Editing a minibinder against ribosomal protein uL10

This site on the large ribosomal subunit protein uL10 from Planctomycetota presents two kinds of chemistry side by side. Its loops mix acidic side chains with aromatic rings, while a neighboring helical stretch is largely hydrophobic and edged with basic residues. A binder has to cover the nonpolar surface without stranding the charged groups away from water or a partner.

The target sequence, which may be one domain of the protein: MSKPIKDMIASEYDRRFVGVTGAVVVEIRGLDAKAVTTMRGTLATKGIKLTVVKNALARRSFKGGPLASLDKALKGPSALLTGAENSILVARAIVKVAKDEKKIVLKGAIFDGEYYDGEAGVQRLSDFPTRAEAQGKVVTLILSPARNIMGVVKTIQEKLEAGETIAKVA

The starting design, a helical minibinder of 71 residues: SEEEIRRELIRELREFRREFRGPAAEQIFPIVRVMGADNPAKALRIIREIRELFREGRYAEVAEKLLELLQ

The two are predicted to dock like this:
């Protein structure tokens, strides 16, 4: 590949991935064109873009930025998954697709500056709550038995400081 | 820098989970991690306050700190 073409591709990566702080790296070698097209369509319905990358040029583009740690995952034929709300949703989507398409290899991911290595890392990231789910968990925690237990402990503590005796529950 | 703050946030969260092993810490860890992505400085302040509240047994105030993170 000539230097002008390499520079054009690296510039395209710079432009395409501006402001992108999360991504998942996969290998899709061995998938036929129909399977790749179907997978792109499924991912696109969730706002996820698949970009087949040249590892050296991607590594050059990511250097010094939020995706720099993906260097560890850029071994062999690589595709980058970006988009959706964040890389948690990307990880969930591709983990689900990979259950039906065994030729997909999960190589790693970045979420908010932290690298998640290999299939285990991507699966662990896919188990994180989305932002909306996290908000719901906070509301549930505030209204939950766990919050009520915390409040009961505080009430008991206040009563002990006031010299009251707490009856034991049998 | 923001990158340094983010690294410290991740470290504080891992230490919190390790220090207080249990259902509450396991529930709080991913909430702060995800909600703090947009404002790591705020999340770092809040997790440090949550750790101190946990050490002191002031668990009702932990819930209030998590609510602050939503704002």
């Amino acid at each position: 590949m000539s230097k002008p073409i390499k520079d054009m591709i690296a510039s395209e990566y710079d432009r395409r991935f501006v402001g992108v702080t999360g991504a998942v790296v996969v290998e899709i070698r061995g998938l036929d064109a129909k399977a790749v097209t179907t997978m792109r369509g499924t991912l696109a319905t969730k706002g996820i873009k698949l970009t087949v990358v040249k590892n050296a040029l991607a590594r050059r583009s990511f250097k010094g930025g939020p995706l720099a740690s993906l260097d560890k995952a850029l071994k062999g034929p690589s595709a980058l998954l970006t988009g959706a709300e964040n890389s948690i949703l990307v990880a969930r989507a591709i983990v689900k697709v990979a259950k039906d398409e065994k030729k997909i290899v999960l190589k790693g991911a970045i979420f908010d500056g932290e690298y998640y290595d290999g299939e285990a890392g991507v699966q662990r990231l896919s188990d994180f709550p989305t932002r909306a789910e996290a908000q719901g968990k906070v509301v549930t925690l505030i209204l939950s038995p766990a919050r009520n237990i915390m409040g009961v402990v505080k009430t008991i503590q206040e009563k002990l400081e006031a010299g009251e005796t707490i009856a034991k529950v049998a | 820098s923001e990158e340094e703050i983010r690294r410290e946030l991740i470290r504080e969260l891992r230490e919190f989970r390790r220090e207080f092993r249990g259902p509450a810490a396991e529930q709080i860890f991913p909430i702060v991690r995800v909600m703090g992505a947009d404002n790591p400085a705020k999340a770092l302040r809040i997790i440090r306050e949550i750790r101190e509240l946990f050490r002191e047994g002031r668990y009702a105030e932990v819930a209030e700190k998590l609510l602050e993170l939503l704002q």

All structures and changes in binding described here are computed, not measured at the bench.

In the starting model, the binder's first helix faces the acidic loop, with R6 paired with target D112, and I10 and R14 against target E114. From the second helix, R33 reaches the same acids, while P30, I31, V34 and M35 lie along the target between P129 and V138. Binder D38, in the following loop, pairs with target R131. The fourth helix lays L66, L67 and L70 across target Q135, V138 and I142. Each candidate is made from the best design so far, the incumbent, and compared with it.

Candidate 1. With R to M at position 6 and I to V at position 31, predicted engagement with the target fades. In the incumbent, R6 forms a salt bridge with target D112, and I31 rests against target K137 and V138. Methionine removes the charge and valine shortens the nonpolar reach. The candidate has no reliable pose, so its new contacts are unknown, and the loss cannot be assigned to either edit.

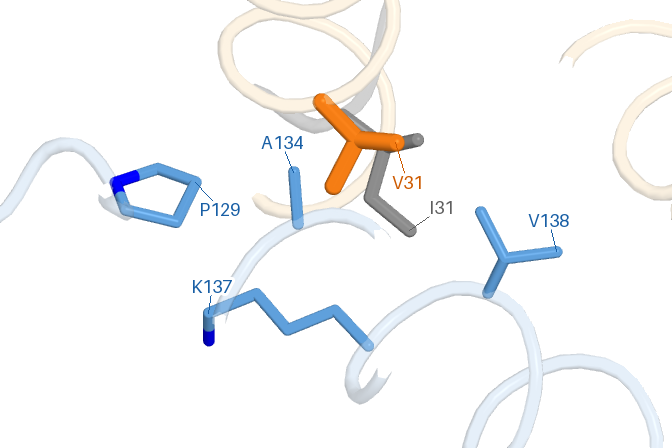
The I to V edit at position 31, with the old side chain in gray, the new one in orange, and target P129, A134, K137 and V138 in blue. Throughout, dashed lines are the polar contacts of just the one model drawn; the discussion ignores those that don't recur across predictions.

Candidate 2. If the binder is edited from R to K at position 33, it is expected to bind about as strongly. R33 hydrogen-bonds to the backbone of target F111 and D112, forms salt bridges with D112 and E114, and lies against F111 and F128. Lysine keeps the aromatic contacts and the E114 bridge but gives up the rest. The pose shifts, and binder R6 no longer presses against D112. A flexible, positive side chain appears adequate here, but with no gain the edit is not kept.

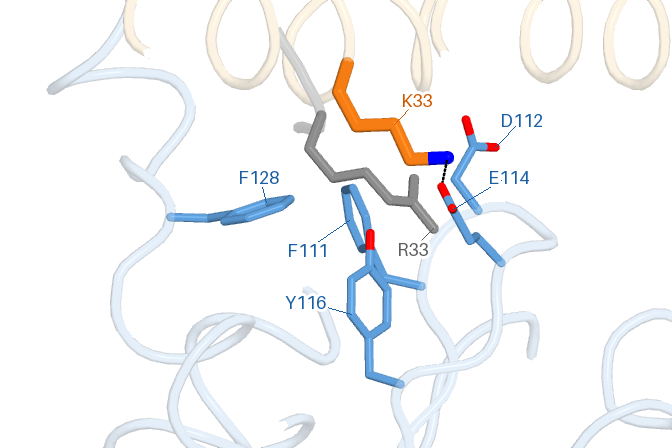
The R to K edit at position 33, beside target F111, D112, E114, Y116 and F128.

Candidate 3. With V to I at position 34 in place, predicted binding falls. V34 sits on the second helix against target P129 and R131. Isoleucine is just one methylene larger, which suggests there is little spare room, although the candidate cannot be placed well enough to show a clash. Valine stays.

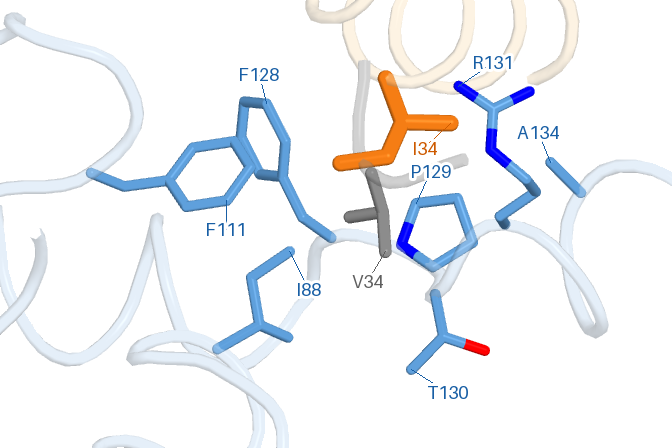
The V to I edit at position 34, among target residues including F111, P129, R131 and A134.

Candidate 4. Introducing R to Y at position 33 and V to I at position 34 is predicted to lower binding sharply. Tyrosine cannot replace the salt bridges from R33 to target D112 and E114, and isoleucine again adds bulk beside target P129 and R131. No dependable pose emerges. The drop exceeds that of isoleucine alone, so the tyrosine probably adds a cost of its own.

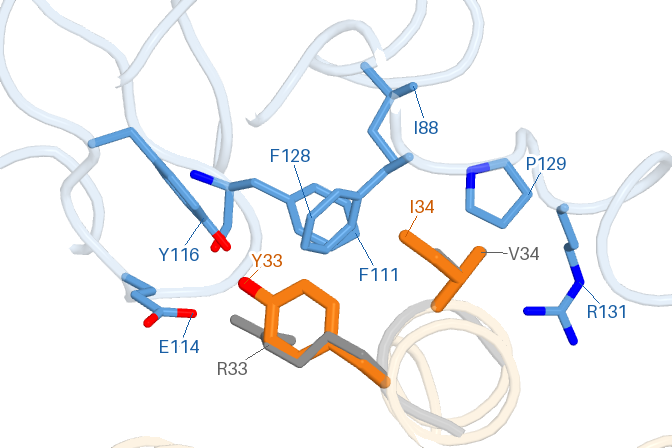
The R to Y edit at position 33 and V to I edit at position 34, laid onto the earlier design's pose near target F111, E114, F128, P129 and R131.

Candidate 5. The edit is R to G at position 6, and the prediction classes it as strongly affinity-reducing. Glycine leaves the first helix with no side chain at this position to reach target D112, and it also tends to destabilize helices. Either effect could contribute, and the modelled complex is too uncertain to separate them.

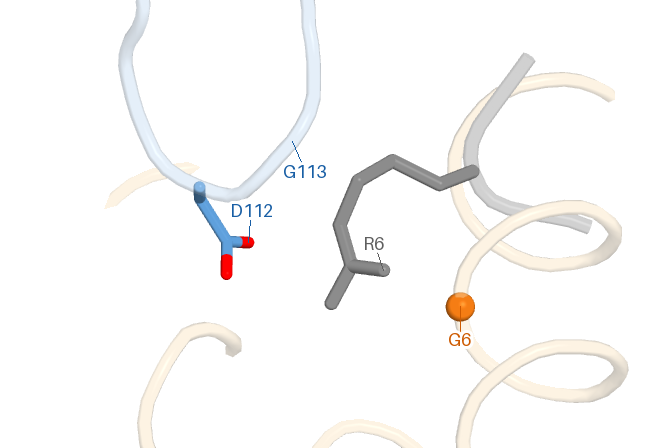
The R to G edit at position 6, next to target D112 and G113.

Candidate 6. Together, I to T at position 10 and R to F at position 33 make a far looser predicted binder than the incumbent. I10 leans against target E114, and threonine is smaller and more polar. At position 33, phenylalanine might suit the rings of target F111 and F128, but it offers nothing to the acids or the backbone that arginine engages. The candidate has no trustworthy placement, and this pair alone does not show which edit is responsible.

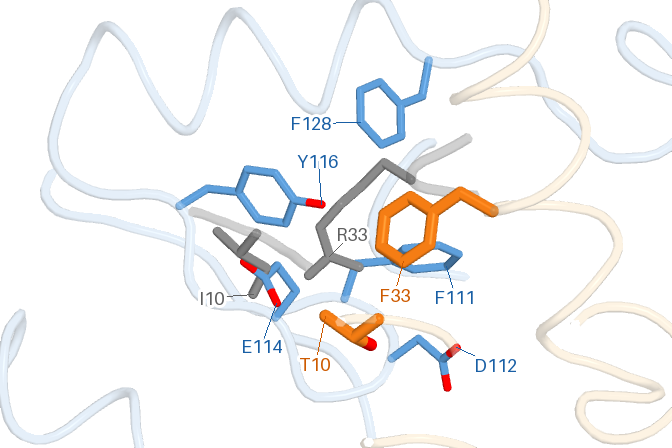
The R to F edit at position 33 and I to T edit at position 10, with target F111, D112, E114, Y116 and F128.

Candidate 7. For the variant carrying R to E at position 33 and A to G at position 37, computed engagement fades steeply. Glutamate puts a negative charge where arginine pairs with target D112 and E114, so repulsion is a plausible cause. A37 only grazes target F111 and D112, but glycine could loosen the end of the second helix. The pose is unresolved, and neither explanation is isolated.

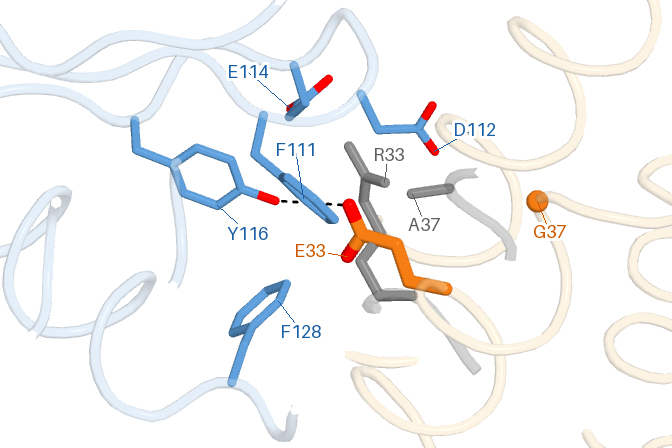
The R to E edit at position 33 and A to G edit at position 37, with target F111, D112, E114, Y116 and F128.

Candidate 8. Edited from R to N at position 6, the binder is expected to bind much less strongly. Asparagine is polar, but it is short and neutral and cannot reproduce the salt bridge to target D112. Again there is no reliable pose. Methionine, glycine and asparagine all appear here in losing candidates, which points to a need for arginine's charge, perhaps along with its reach.

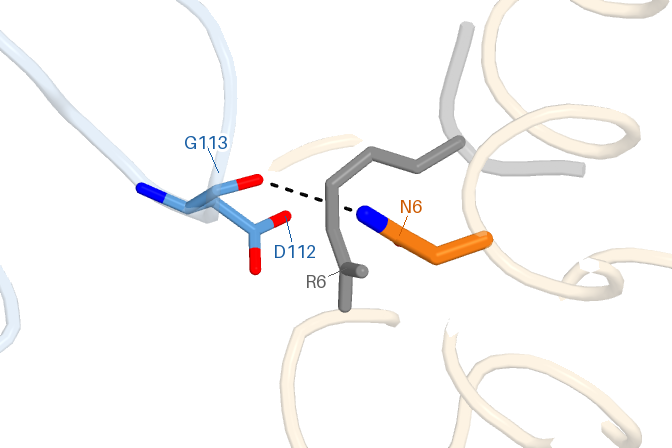
The R to N edit at position 6, next to target D112 and G113.

Candidate 9. With R to F at position 33 as the only edit, predicted binding falls a long way. The ring can form neither arginine's hydrogen bonds to the target backbone nor its salt bridges to D112 and E114, and no convincing complex is found. This edit is enough to produce a large loss like that of candidate 6, leaving the effect of threonine at position 10 unknown. The starting design remains the incumbent.

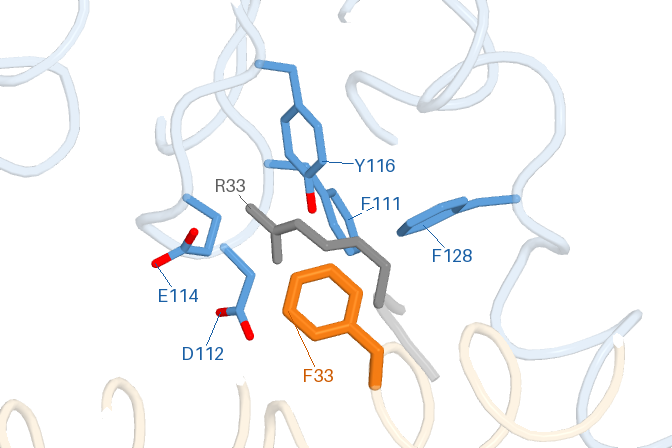
The R to F edit at position 33, beside target F111, D112, E114, Y116 and F128.

Candidate 10. Introducing F to Y at position 29 is predicted to raise binding greatly. F29, on the second helix, only brushes target F128. Tyrosine settles against that ring and hydrogen-bonds to target E114, so it seems to suit a spot where an aromatic residue and an acid lie together. Elsewhere, binder M35 gains contact with target V138, while R33 loses its close fit with target F111 and F128. This candidate becomes the incumbent.

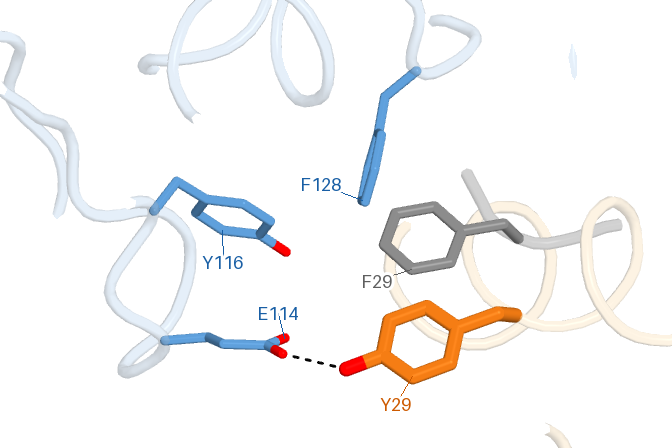
The F to Y edit at position 29, with target E114, Y116 and F128.

Candidate 11. The edit is A to V at position 63, and it is computed to be roughly affinity-neutral. A63, on the fourth helix, touches target L141, and valine extends that contact to I142. The hydrophobic surface apparently accepts the larger group without rewarding it, and alanine is retained.

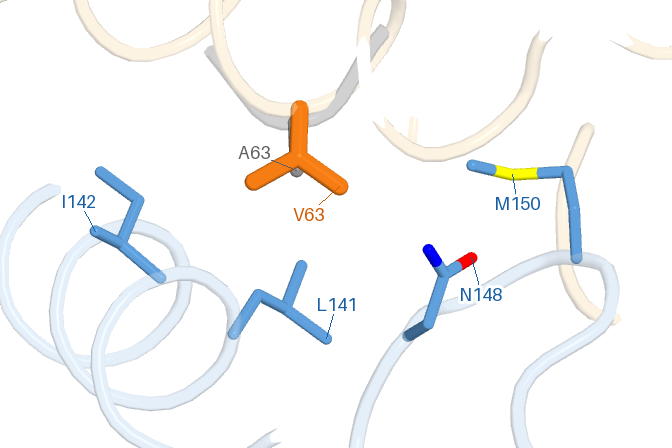
The A to V edit at position 63, with target L141, I142, N148 and M150.

Candidate 12. Changing A to Q at position 37 makes a tighter predicted binder than the incumbent. Alanine, at the end of the second helix, scarcely reaches target F111 and D112, whereas glutamine lies against both. Its length probably closes a gap, with an amide that is comfortable beside an acidic loop. Q37 is carried forward with Y29.

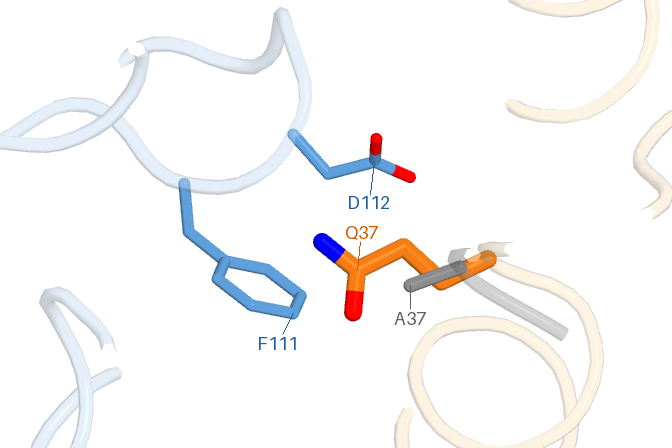
The A to Q edit at position 37, with target F111 and D112.

Candidate 13. With P to L at position 30, modelled engagement fades. Leucine meets target F128 and P129 as proline does, but the surrounding contacts rearrange. Binder Q27 gains a hydrogen bond to target K137, and I31 and R33 pick up target V138 and F111, respectively. Meanwhile, Y29 loses its hold on target E114 and F128, and V34 leaves F111. The disturbance of Y29 may outweigh the gains, and proline stays.

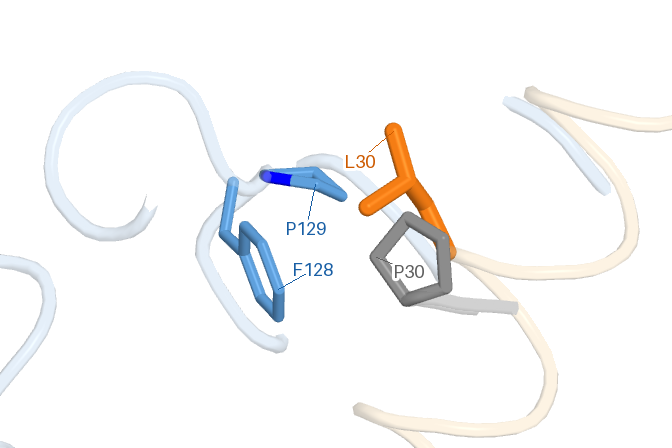
The P to L edit at position 30, with target F128 and P129.

Candidate 14. If the binder is edited from D to W at position 38, it is expected to bind far less strongly. This loop aspartate pairs with target R131 in the starting model but makes only glancing contact in the incumbent, so lost contact hardly explains the size of the drop. Tryptophan may crowd the site, disturb the loop or forfeit a longer-range attraction. Without a reliable pose, the cause remains open.

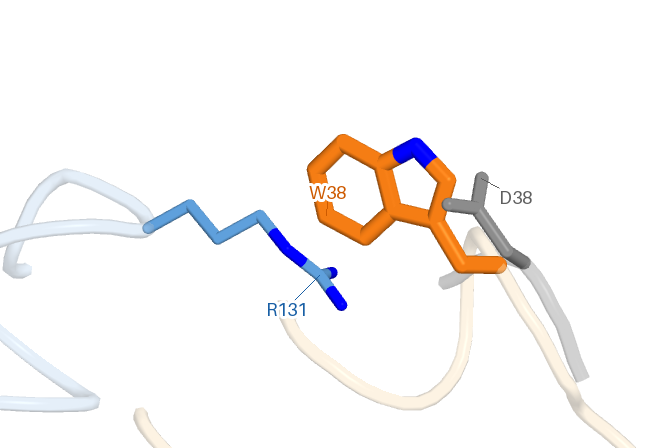
The D to W edit at position 38, laid onto the earlier design's pose beside target R131.

Candidate 15. With Y to F at position 29 in place, predicted binding falls sharply. Phenylalanine still rests against target F128, but the hydrogen bond to target E114 is gone. Since the ring contact survives, this reversal points to the hydroxyl as the main source of tyrosine's advantage, even with Q37 present. Y29 is retained.

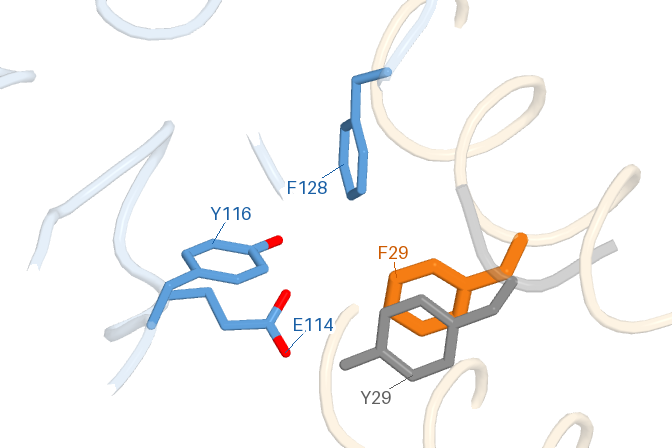
The Y to F edit at position 29, with target E114, Y116 and F128.

Candidate 16. Introducing M to L at position 35 and E to R at position 52 is predicted to raise binding. In the incumbent, M35 contacts only target A134, while leucine also lies against target R131. Position 52, on the third helix, makes no lasting target contact with either side chain. Leucine's fit is the more visible explanation, but the charge reversal could act through the fold or overall electrostatics, so neither edit can take the credit alone. Both are carried forward.

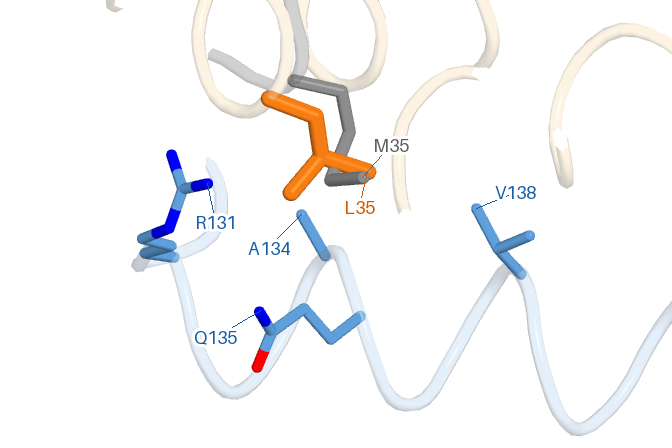
The M to L edit at position 35, with target R131, A134, Q135 and V138.

Candidate 17. The edit is P to G at position 30, and the prediction classes it as affinity-reducing. Proline's ring sits against target F128 and P129, which glycine hardly reaches. Binder R14 gains closer contact with target E114, and binder R17 comes up against target R124, bringing like charges together. Since larger and smaller replacements both lose, the compact shape or rigid backbone of proline seems to matter. It is kept.

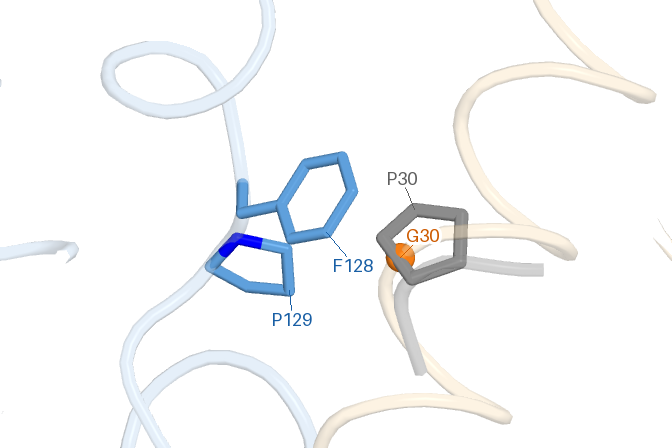
The P to G edit at position 30, with target F128 and P129.

Candidate 18. Changing L to E at position 35 makes a much looser predicted binder than the incumbent. Glutamate could in principle pair with target R131, but in the model it loses that contact and keeps only A134. The pose shifts, bringing binder Y59 against target K154, while V34 loses its contact with target F111 and its backbone hydrogen bond to R131. This spot appears to prefer a nonpolar side chain despite the nearby charge, and leucine stays.

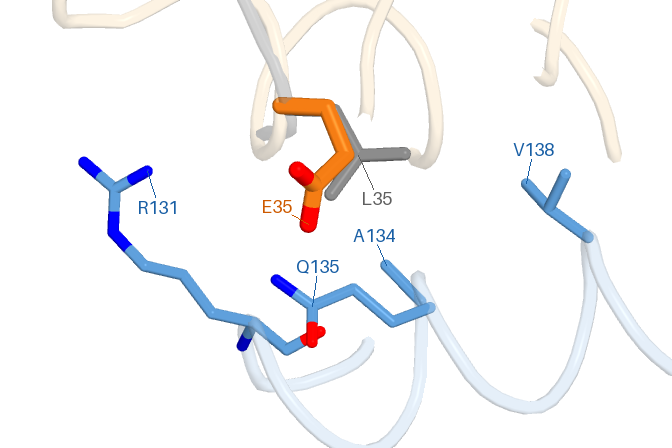
The L to E edit at position 35, with target R131, A134, Q135 and V138.

The best design overall is candidate 16: SEEEIRRELIRELREFRREFRGPAAEQIYPIVRVLGQDNPAKALRIIREIRRLFREGRYAEVAEKLLELLQ

It carries F to Y at position 29, M to L at position 35, A to Q at position 37 and E to R at position 52. Its interface is modelled with confidence, and its predicted binding is far better than that of the starting design.

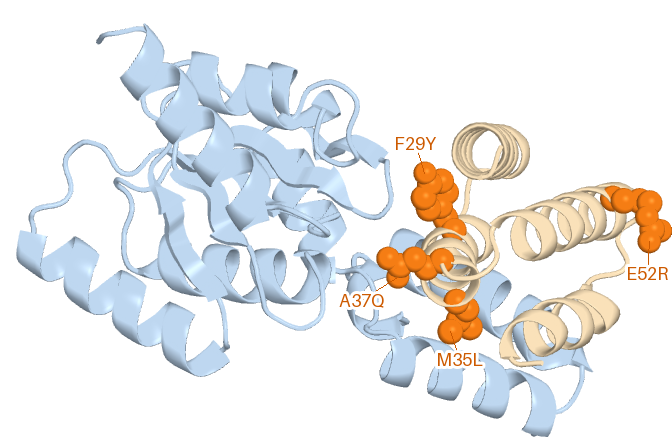
The whole final complex, with the target in pale blue, the binder in pale orange, and side chains that differ from the start as orange spheres.

At the target's acidic loop, the predictions favor positive charges and hydrogen-bond donors. On the binder, that means arginine at position 6 for D112, arginine at position 33 (lysine does about as well in the starting design), and tyrosine at position 29 to join E114 with F128. Glutamine at position 37 extends the contact to F111 and D112. Near target F128 through A134, they favor closely fitted nonpolar residues: proline at 30, valine at 34 and leucine at 35, the last introduced only alongside arginine at 52. Binder D38 pairs with target R131, and the fourth helix covers the hydrophobic stretch from target V138 to M150, where valine at position 63 brings no clear gain. The changes to avoid, by these predictions, are removing the positive charge at 6 or 33, dropping the hydroxyl at 29, replacing the proline at 30, adding bulk at 34 or 38, and placing an acid at 35.